# Designing a minibinder against an archaeal TFE/IIEalpha-type protein

The target is an HTH TFE/IIEalpha-type domain-containing protein from Candidatus Woesearchaeota.

Target sequence: MNETRNMLYRLHEANLISFIRKKDKKKGWYIYYWTFKPKMIKHLIIRLKKDKLAKLKDRLSREKSSHFFICQNKCIRLDFDQAMNFKFKCPECGEIMNQEDNLENIRLIEEEIKNIKDELK

Starting binder sequence: SSSDELRQVIRYIKSFPKFLLKFLDDLERRIRRRKKKGDDEAEKKEKKVKIIKSLLNQFISELSSPSISVDELEKIVDILEKIIAIMNFLQQ

The two are predicted to dock like this:
Amino acid sequence: MNETRNMLYRLHEANLISFIRKKDKKKGWYIYYWTFKPKMIKHLIIRLKKDKLAKLKDRLSREKSSHFFICQNKCIRLDFDQAMNFKFKCPECGEIMNQEDNLENIRLIEEEIKNIKDELK
Amino acid sequence: SSSDELRQVIRYIKSFPKFLLKFLDDLERRIRRRKKKGDDEAEKKEKKVKIIKSLLNQFISELSSPSISVDELEKIVDILEKIIAIMNFLQQ
């Protein structure tokens, strides 16, 4: 009995349920009418998708507006200013850093953005 | 933070079906008593309660996964919403 009340309190405190307890006059028992409140959960899911979309758009903008450099050992990825500070030599292995072809990365980010936008419709 | 909120919601979602099963056990006992008293609709309601209990047990089994994605959570919420609506109807 106390375990059941504790669970009801936790679910209600989390805004997952509301309920009404009503005594049935013919049967002499209590009847519980439940309302599951998924609205907060659905709003959380939408918010998480919007946050991910915003991060992907920021990342896409950086991929399109910047040039990135990596050594043959793929130790670290640097933008142009960072690579120039290291004279285009990898700070980890010392190999020459060359400009990365990031067109496929851009395509994958654009596809993920489209998928999330479709989910939000 | 959104990560903490998601983690808390998942914890409650995993415990909720077990609570519903206990409630359905009580409902099934009440329906059986009405059936013995000659309530003509009680047999149909008893069959529906057994179906929902089977679905809920399968659902609990699927929730034992160590992680739940946002897409999986969305589907879980939709299913729970439907189950509760049917449960409230069966009490009438």
């Amino acid at each position: 009995m106390n375990e059941t009340r504790n669970m009801l309190y936790r679910l209600h405190e989390a805004n997952l349920i509301s309920f009404i307890r009503k005594k049935d006059k013919k049967k002499g028992w209590y009847i519980y009418y439940w309302t599951f409140k998924p609205k907060m959960i659905k709003h959380l899911i939408i918010r998480l998708k919007k946050d991910k979309l915003a991060k992907l758009k920021d990342r896409l903008s950086r991929e399109k507006s910047s040039h990135f450099f990596i050594c043959q050992n793929k130790c670290i990825r640097l933008d142009f200013d960072q690579a120039m500070n290291f004279k285009f030599k990898c700070p980890e292995c010392g190999e020459i850093m060359n400009q990365e072809d990031n067109l496929e990365n851009i395509r994958l980010i654009e596809e993920e953005i489209k998928n999330i936008k479709d989910e939000l419709k | 933070s959104s990560s903490d909120e998601l983690r808390q919601v998942i914890r409650y979602i995993k415990s909720f079906p077990k609570f519903l099963l206990k409630f359905l056990d009580d409902l099934e006992r009440r329906i059986r008593r009405r059936k013995k008293k000659g309530d003509d609709e009680a047999e149909k309601k008893e069959k529906k309660v057994k179906i929902i209990k089977s679905l809920l047990n399968q659902f609990i089994s699927e929730l034992s996964s160590p992680s739940i994605s946002v897409d999986e959570l969305e589907k879980i919420v939709d299913i729970l919403e439907k189950i509760i609506a049917i449960m409230n109807f069966l009490q009438q």

All structures here are computed, and every statement about binding is a prediction from a modelled interface, not a measurement.

## Candidate 1

The binder takes leucine in place of Ile13 and histidine in place of Arg30, and comes out ahead in the prediction. Arg30 only grazed the target's Ile31, whereas His30 rests against the target's Trp29, plausibly a good pairing of rings. Leu13 trades packing on the target's Ile41 for faint contact with it and Ile17. The pose also shifts, rearranging contacts along the binder's first helix, so neither mutation can take sole credit. This candidate becomes the parent, the design on which further mutations are made.

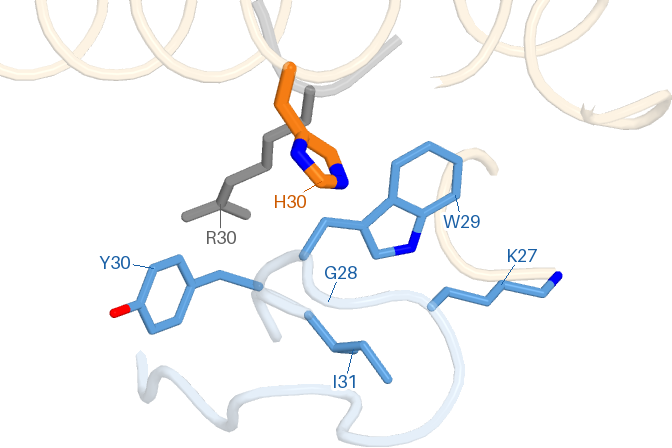
Histidine in place of Arg30 near the target's Trp29 and Ile31, with the old side chain gray, the new one orange and target residues blue. Only one of the repeated predictions is pictured each time, with dashes for its possible hydrogen bonds; the description keeps to bonds found in a majority of the models.

## Candidate 2

With histidine in place of Phe16 and tyrosine in place of Glu74, the modelled interface deteriorates sharply. In the parent, Phe16 lies against the target's Ile17, while Glu74 touches the target's Ile45 and forms a salt bridge with its Lys49. Histidine is more polar than phenylalanine, and tyrosine lacks glutamate's charge, so either could be responsible. No reliable pose emerges, and the parent stays.

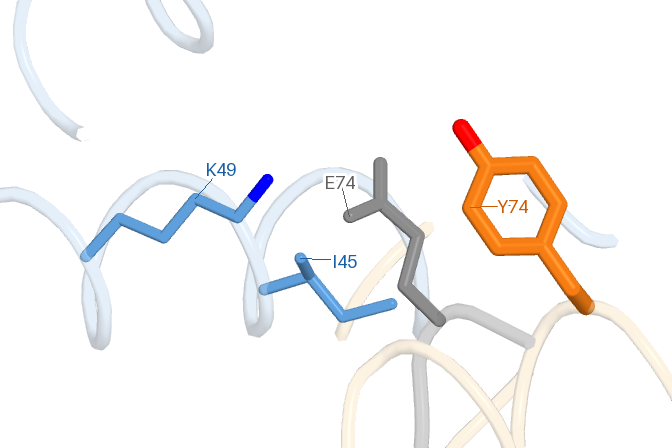
Tyrosine in place of Glu74, overlaid on the parent's pose beside the target's Ile45 and Lys49.

## Candidate 3

Serine in place of Val9, with tyrosine in place of Phe23, is predicted to weaken binding greatly. These first-helix positions meet the target's Ile41 and its Tyr32 and Trp34, respectively. Both mutations bring a hydroxyl to a largely nonpolar contact, which may be costly, though the variant cannot be placed with confidence. Neither is kept.

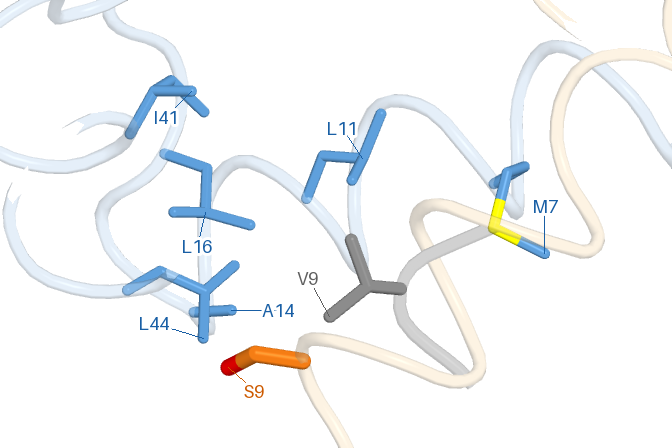
Serine in place of Val9, with the target's Ile41 and Leu44.

## Candidate 4

This candidate has tyrosine in place of both Phe23 and Met87, and falls far behind in the prediction. Tyr87 leans on the target's Trp34, as methionine did. Tyr23, however, loses phenylalanine's contacts with the target's Tyr32 and Trp34, and the pose moves. Two poor results with Tyr23 suggest that its hydroxyl is unwelcome, although it is never tested alone. The parent is retained.

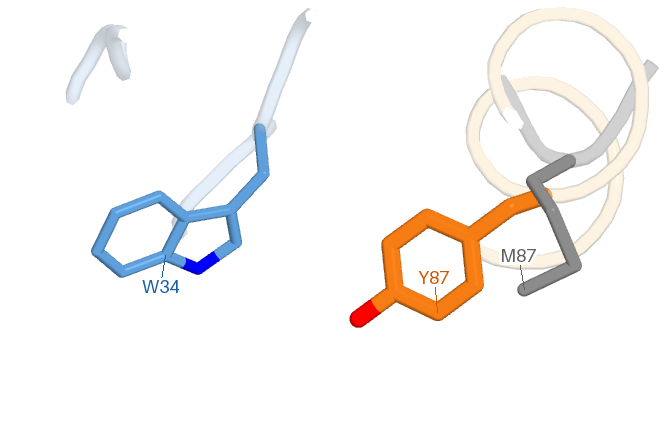
Tyrosine in place of Met87 beside the target's Trp34, with the old binder overlaid on the new pose.

## Candidate 5

Isoleucine in place of Arg34 and glutamate in place of Leu73 are together expected to hurt badly. Arg34 merely brushes the target's Lys27, but Leu73, in the binder's third helix, nestles against the target's Ile41 and Ile45. Putting a charge against those hydrocarbon side chains is the likelier problem. The model finds no convincing arrangement, and both mutations are dropped.

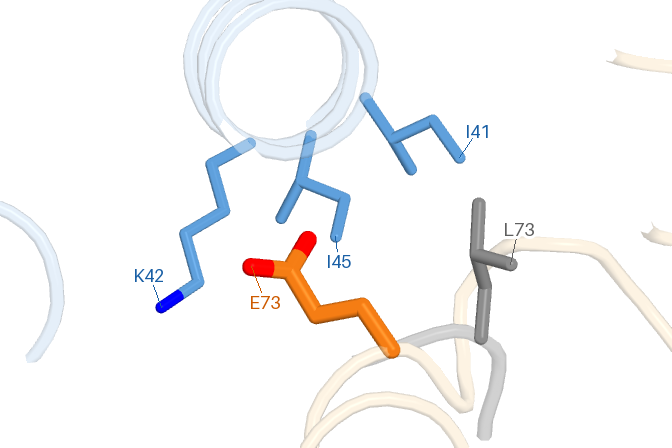
Glutamate in place of Leu73, overlaid on the parent's pose near the target's Ile41 and Ile45.

## Candidate 6

Given leucine in place of Ile31 and glutamine in place of Glu81, the binder comes out far behind in the prediction. The binder's Ile31 has no consistent contact with the target. Glu81 both touches the target's Phe36 and pairs with its Lys42. Glutamine keeps the shape but removes the charge, which could explain why the pose becomes uncertain. The parent stands.

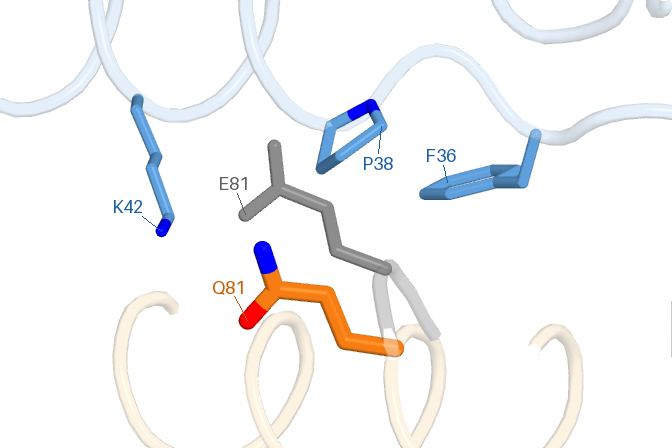
Glutamine in place of Glu81, with the target's Phe36, Pro38 and Lys42.

## Candidate 7

Here the mutations are methionine in place of Phe16, phenylalanine in place of His30 and glutamine in place of Glu41. The modelled interface deteriorates markedly. Position 16 exchanges the target's Ile17 for its Leu11, Phe30 keeps the target's Trp29 and adds its Lys27, and the binder's position 41 still makes no lasting contact. Losing the ring at 16 may matter, but the contacts do not clearly explain so large a drop. None is kept.

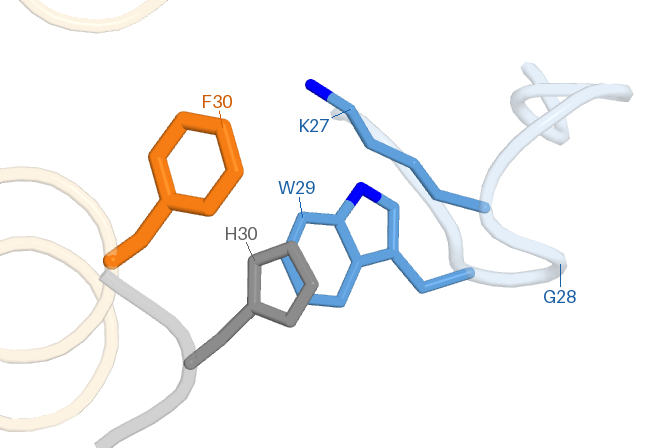
Phenylalanine in place of His30, with the target's Lys27 and Trp29.

## Candidate 8

Methionine in place of Ile31 and tyrosine in place of Gln91 leave predicted binding about the same. Met31 stays clear of the target. Tyr91 retains glutamine's contact with the target's Ile31 but loses its Tyr32, while the binder's Ser2 gains a hydrogen bond to the target's Asp51. These positions seem to allow some variation, but the parent is not replaced.

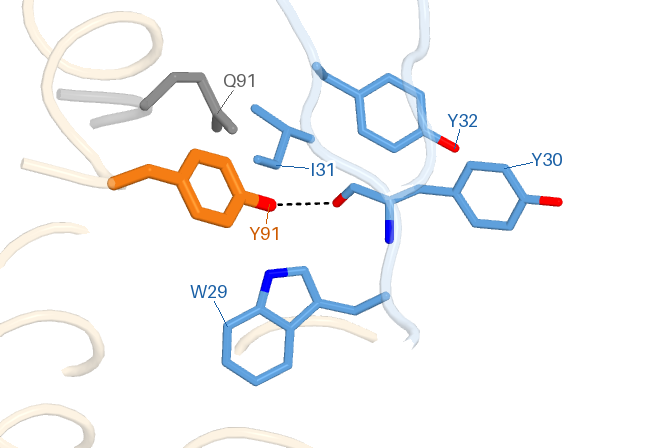
Tyrosine in place of Gln91, with the target's Ile31 and Tyr32.

## Candidate 9

Combining threonine in place of Val77 with glutamine in place of Glu81 is predicted to weaken binding severely. Both original side chains touch the target's Phe36. Threonine swaps one of valine's methyl groups for a hydroxyl, and glutamine again cannot form the salt bridge to the target's Lys42. Either could matter, and there is no dependable pose to separate them. Both are discarded.

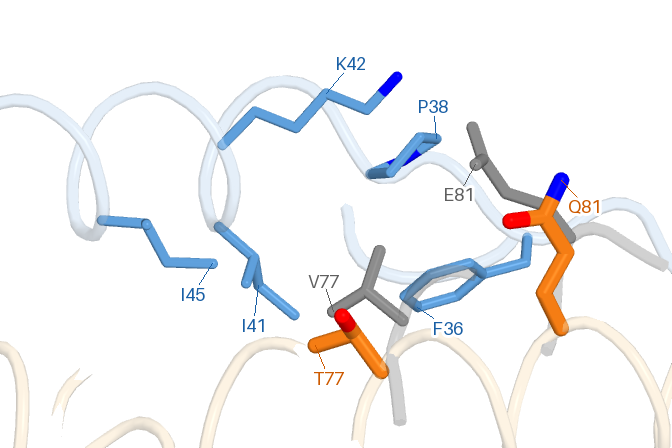
Threonine in place of Val77 and glutamine in place of Glu81, near the target's Phe36 and Lys42.

## Candidate 10

The binder receives valine in place of Glu41 and phenylalanine in place of Glu81, and the modelled interface deteriorates heavily. The binder's Glu41, in its second helix, does not engage the target, so suspicion falls on position 81. A ring might suit the target's Phe36, but cannot balance the charge on its Lys42. The binder's placement is unresolved, and the parent remains.

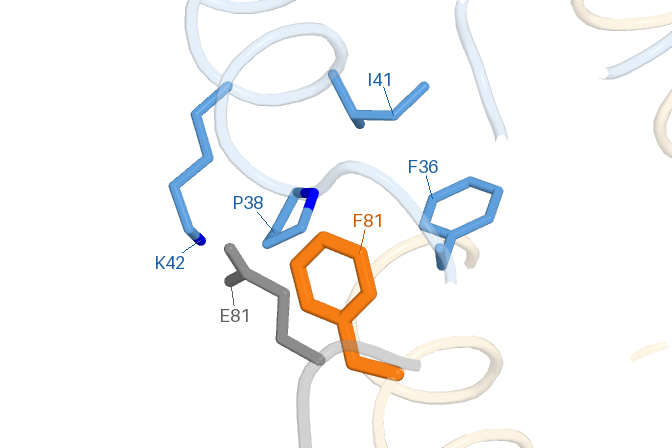
Phenylalanine in place of Glu81, with the target's Phe36, Pro38 and Lys42.

## Candidate 11

Glutamate in place of Gln8, alongside tyrosine in place of Glu74, is expected to hurt considerably. Gln8 touches the target's Thr4 and Leu8 and hydrogen-bonds to the latter's backbone, and glutamate lacks its amide donor. Tyr74 again forfeits the charge pairing with the target's Lys49. Without a trustworthy pose, both remain possible causes. Neither carries forward.

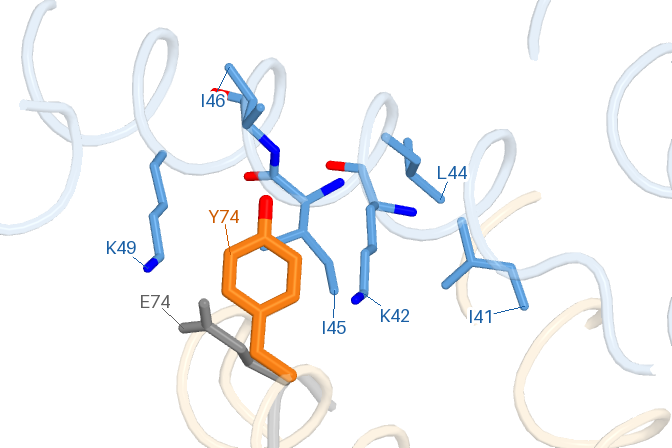
Tyrosine in place of Glu74, overlaid on the parent's pose near the target's Ile45 and Lys49.

## Candidate 12

With lysine in place of Ser2, isoleucine in place of Leu80 and aspartate in place of Glu81, the candidate lands far behind in the prediction. Ser2 only skims the target's Leu48 and Asp51, while Leu80 sits against the target's Ile17 and Phe36. Isoleucine branches nearer the backbone and may fit differently. Aspartate preserves the charge but may be too short to reach the target's Lys42. No firm pose is available to check this, and the parent stays.

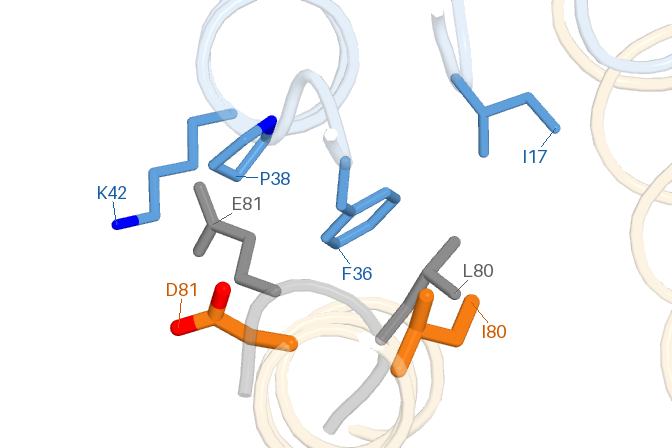
Aspartate in place of Glu81 and isoleucine in place of Leu80, with the target's Ile17, Phe36 and Lys42.

## Candidate 13

With asparagine in place of Ser2, methionine in place of Ser15 and asparagine in place of Asp71, the modelled interface improves. Asn2 reaches further than serine, touching the target's Leu44 and hydrogen-bonding to its Arg47 and Asp51. Ser15 had no stable partner, but the long, flexible Met15 lies across the target's Met7, Arg10 and Leu11. Asn71 removes a negative charge near the target's Glu119, presumably easing repulsion.

The pose shifts too, bringing the binder's Phe16 onto the target's Leu11 and Phe36. Any of these changes could contribute, and all three mutations pass into the new parent.

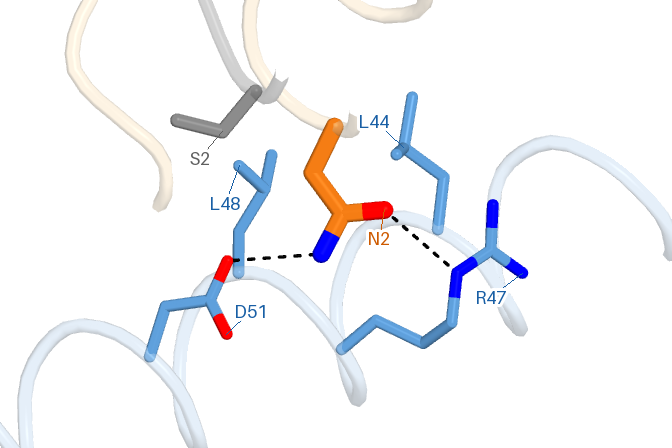
Asparagine in place of Ser2 near the target's Leu44, Arg47 and Asp51, with the old binder overlaid on the new pose.

## Candidate 14

Leucine in place of Phe19, with valine in place of Ile84, is predicted to strengthen binding. Phe19 touched the target's Thr4, Leu8 and Leu11, whereas Leu19 meets its Leu8 and Trp34. Val84 keeps the target's Trp34 and Phe36 and adds its Thr35. The binder's Phe23 also regains the target's Tyr32 and Trp34. Both replacements are smaller yet still hydrophobic, and may together let the helices settle around that tryptophan. This becomes the parent.

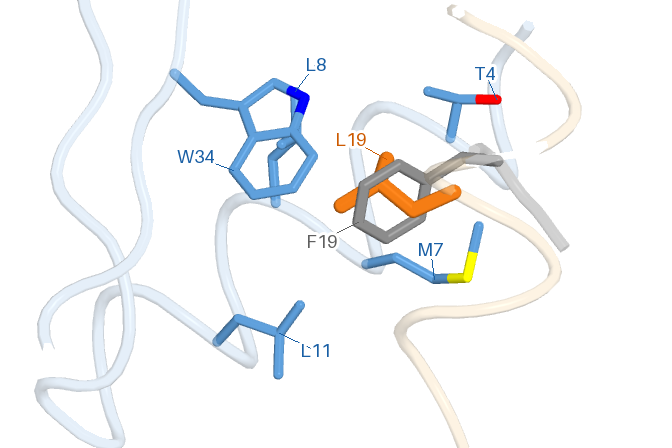
Leucine in place of Phe19, with the target's Thr4, Leu8, Leu11 and Trp34.

## Candidate 15

Phenylalanine in place of Leu6, glycine in place of Leu20 and leucine in place of Val77 are expected to hurt substantially. Phe6 still meets the target's Leu48, and Leu77 adds the target's Pro38 and Lys42 to valine's contacts. Gly20, however, all but abandons the target's Trp34, and the binder's Leu19 loses it too. Glycine leaves a gap and tends to destabilize helices, making it a plausible cause, though crowding by the larger residues is also possible. The parent is unchanged.

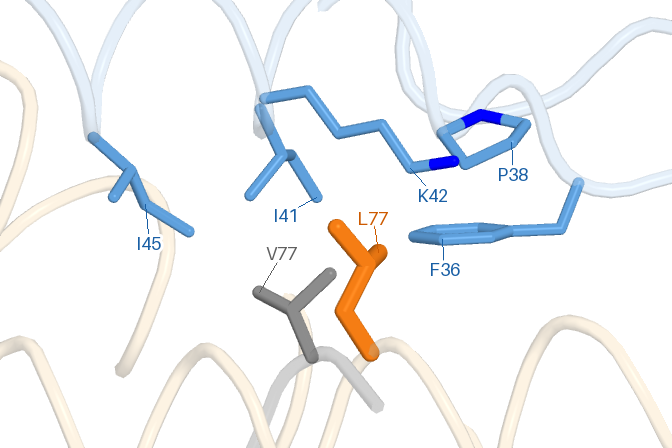
Leucine in place of Val77, with the target's Phe36, Pro38, Ile41 and Lys42.

## Candidate 16

This binder carries leucine in place of Glu5, tyrosine in place of Leu6 and histidine in place of Phe16. It trails far behind in the prediction. Leu5 cannot keep the salt bridge with the target's Arg47, and Tyr6 brings extra bulk where leucine met the target's Leu48. Phe16 occupies a hydrophobic patch formed by the target's Leu11, Ile17, Trp34 and Phe36, which probably suits histidine poorly. The model settles on no clear pose, and nothing is kept.

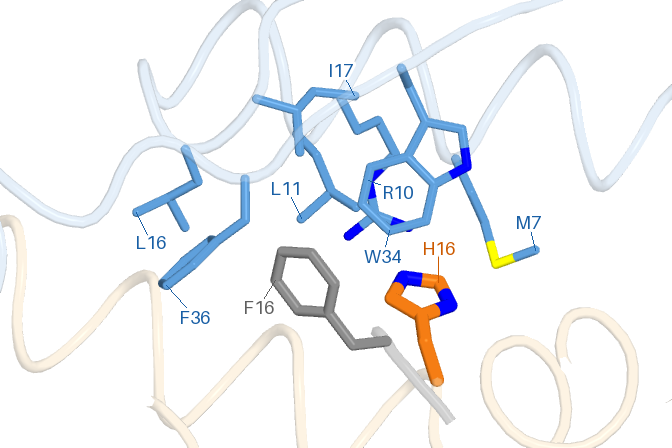
Histidine in place of Phe16, overlaid on the parent's pose among the target's Leu11, Ile17, Trp34 and Phe36.

## Candidate 17

Arginine in place of Lys18, with aspartate in place of both Leu19 and Lys22, is predicted to weaken binding dramatically. Lys18 formed a salt bridge with the target's Glu3 and touched its Met7, but Arg18 holds neither. Asp19 gives up the target's Leu8 and Trp34, and Asp22 its Met1. Both aspartates lie near the target's Glu3, so repulsion probably compounds the lost packing. The parent is retained.

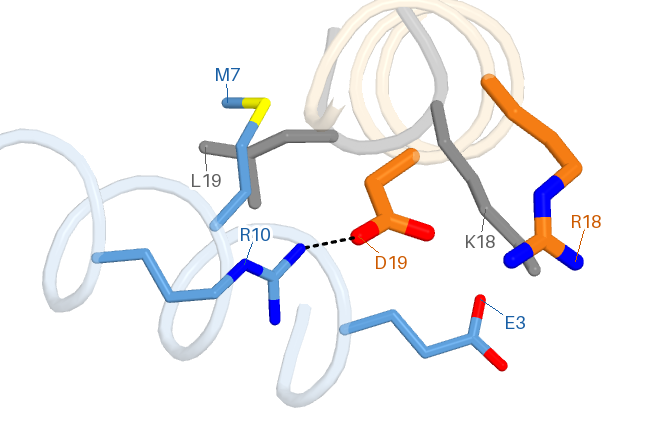
Aspartate in place of Leu19 and arginine in place of Lys18 near the target's Glu3 and Met7, with the old binder overlaid on the new pose.

## What the target wants

The best design is candidate 14, which comes out far ahead of the start in the prediction and has a confidently modelled interface. It carries Asn2, Leu13, Met15, Leu19, His30, Asn71 and Val84.

Final sequence: SNSDELRQVIRYLKMFPKLLLKFLDDLERHIRRRKKKGDDEAEKKEKKVKIIKSLLNQFISELSSPSISVNELEKIVDILEKIVAIMNFLQQ

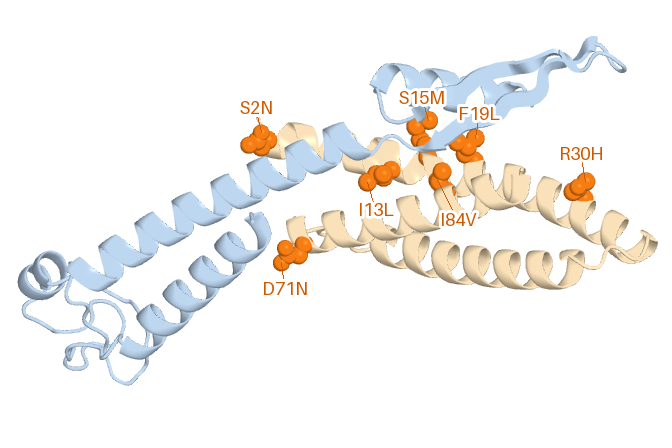
The final complex, with the target pale blue, the binder pale orange and side chains that differ from the start as orange spheres.

Mutations always came in groups, so preferences at single positions are inferences. The predictions favor a hydrophobic face built from the binder's first and third helices. The binder's Phe16, Leu19, Leu20, Phe23, Val77, Leu80 and Val84 cover the target's surface around Trp34 and Phe36. The binder's Val9, Leu13 and Leu73 meet the target's Ile41, and its Met15 reaches the target's Met7 and Leu11. Fit appears to matter more than bulk, with rings favored at binder positions 16 and 23 and smaller aliphatic side chains at 19 and 84.

Around that face, the predictions favor complementary polar groups: binder glutamates at 5, 74 and 81 for the target's Arg47, Lys49 and Lys42, lysine at 18 for its Glu3, and asparagine at 2 for its Arg47 and Asp51. They argue against polar groups or glycine within the hydrophobic face, against neutralizing or shortening those glutamates, and against negative charge near the target's Glu3 or Glu119.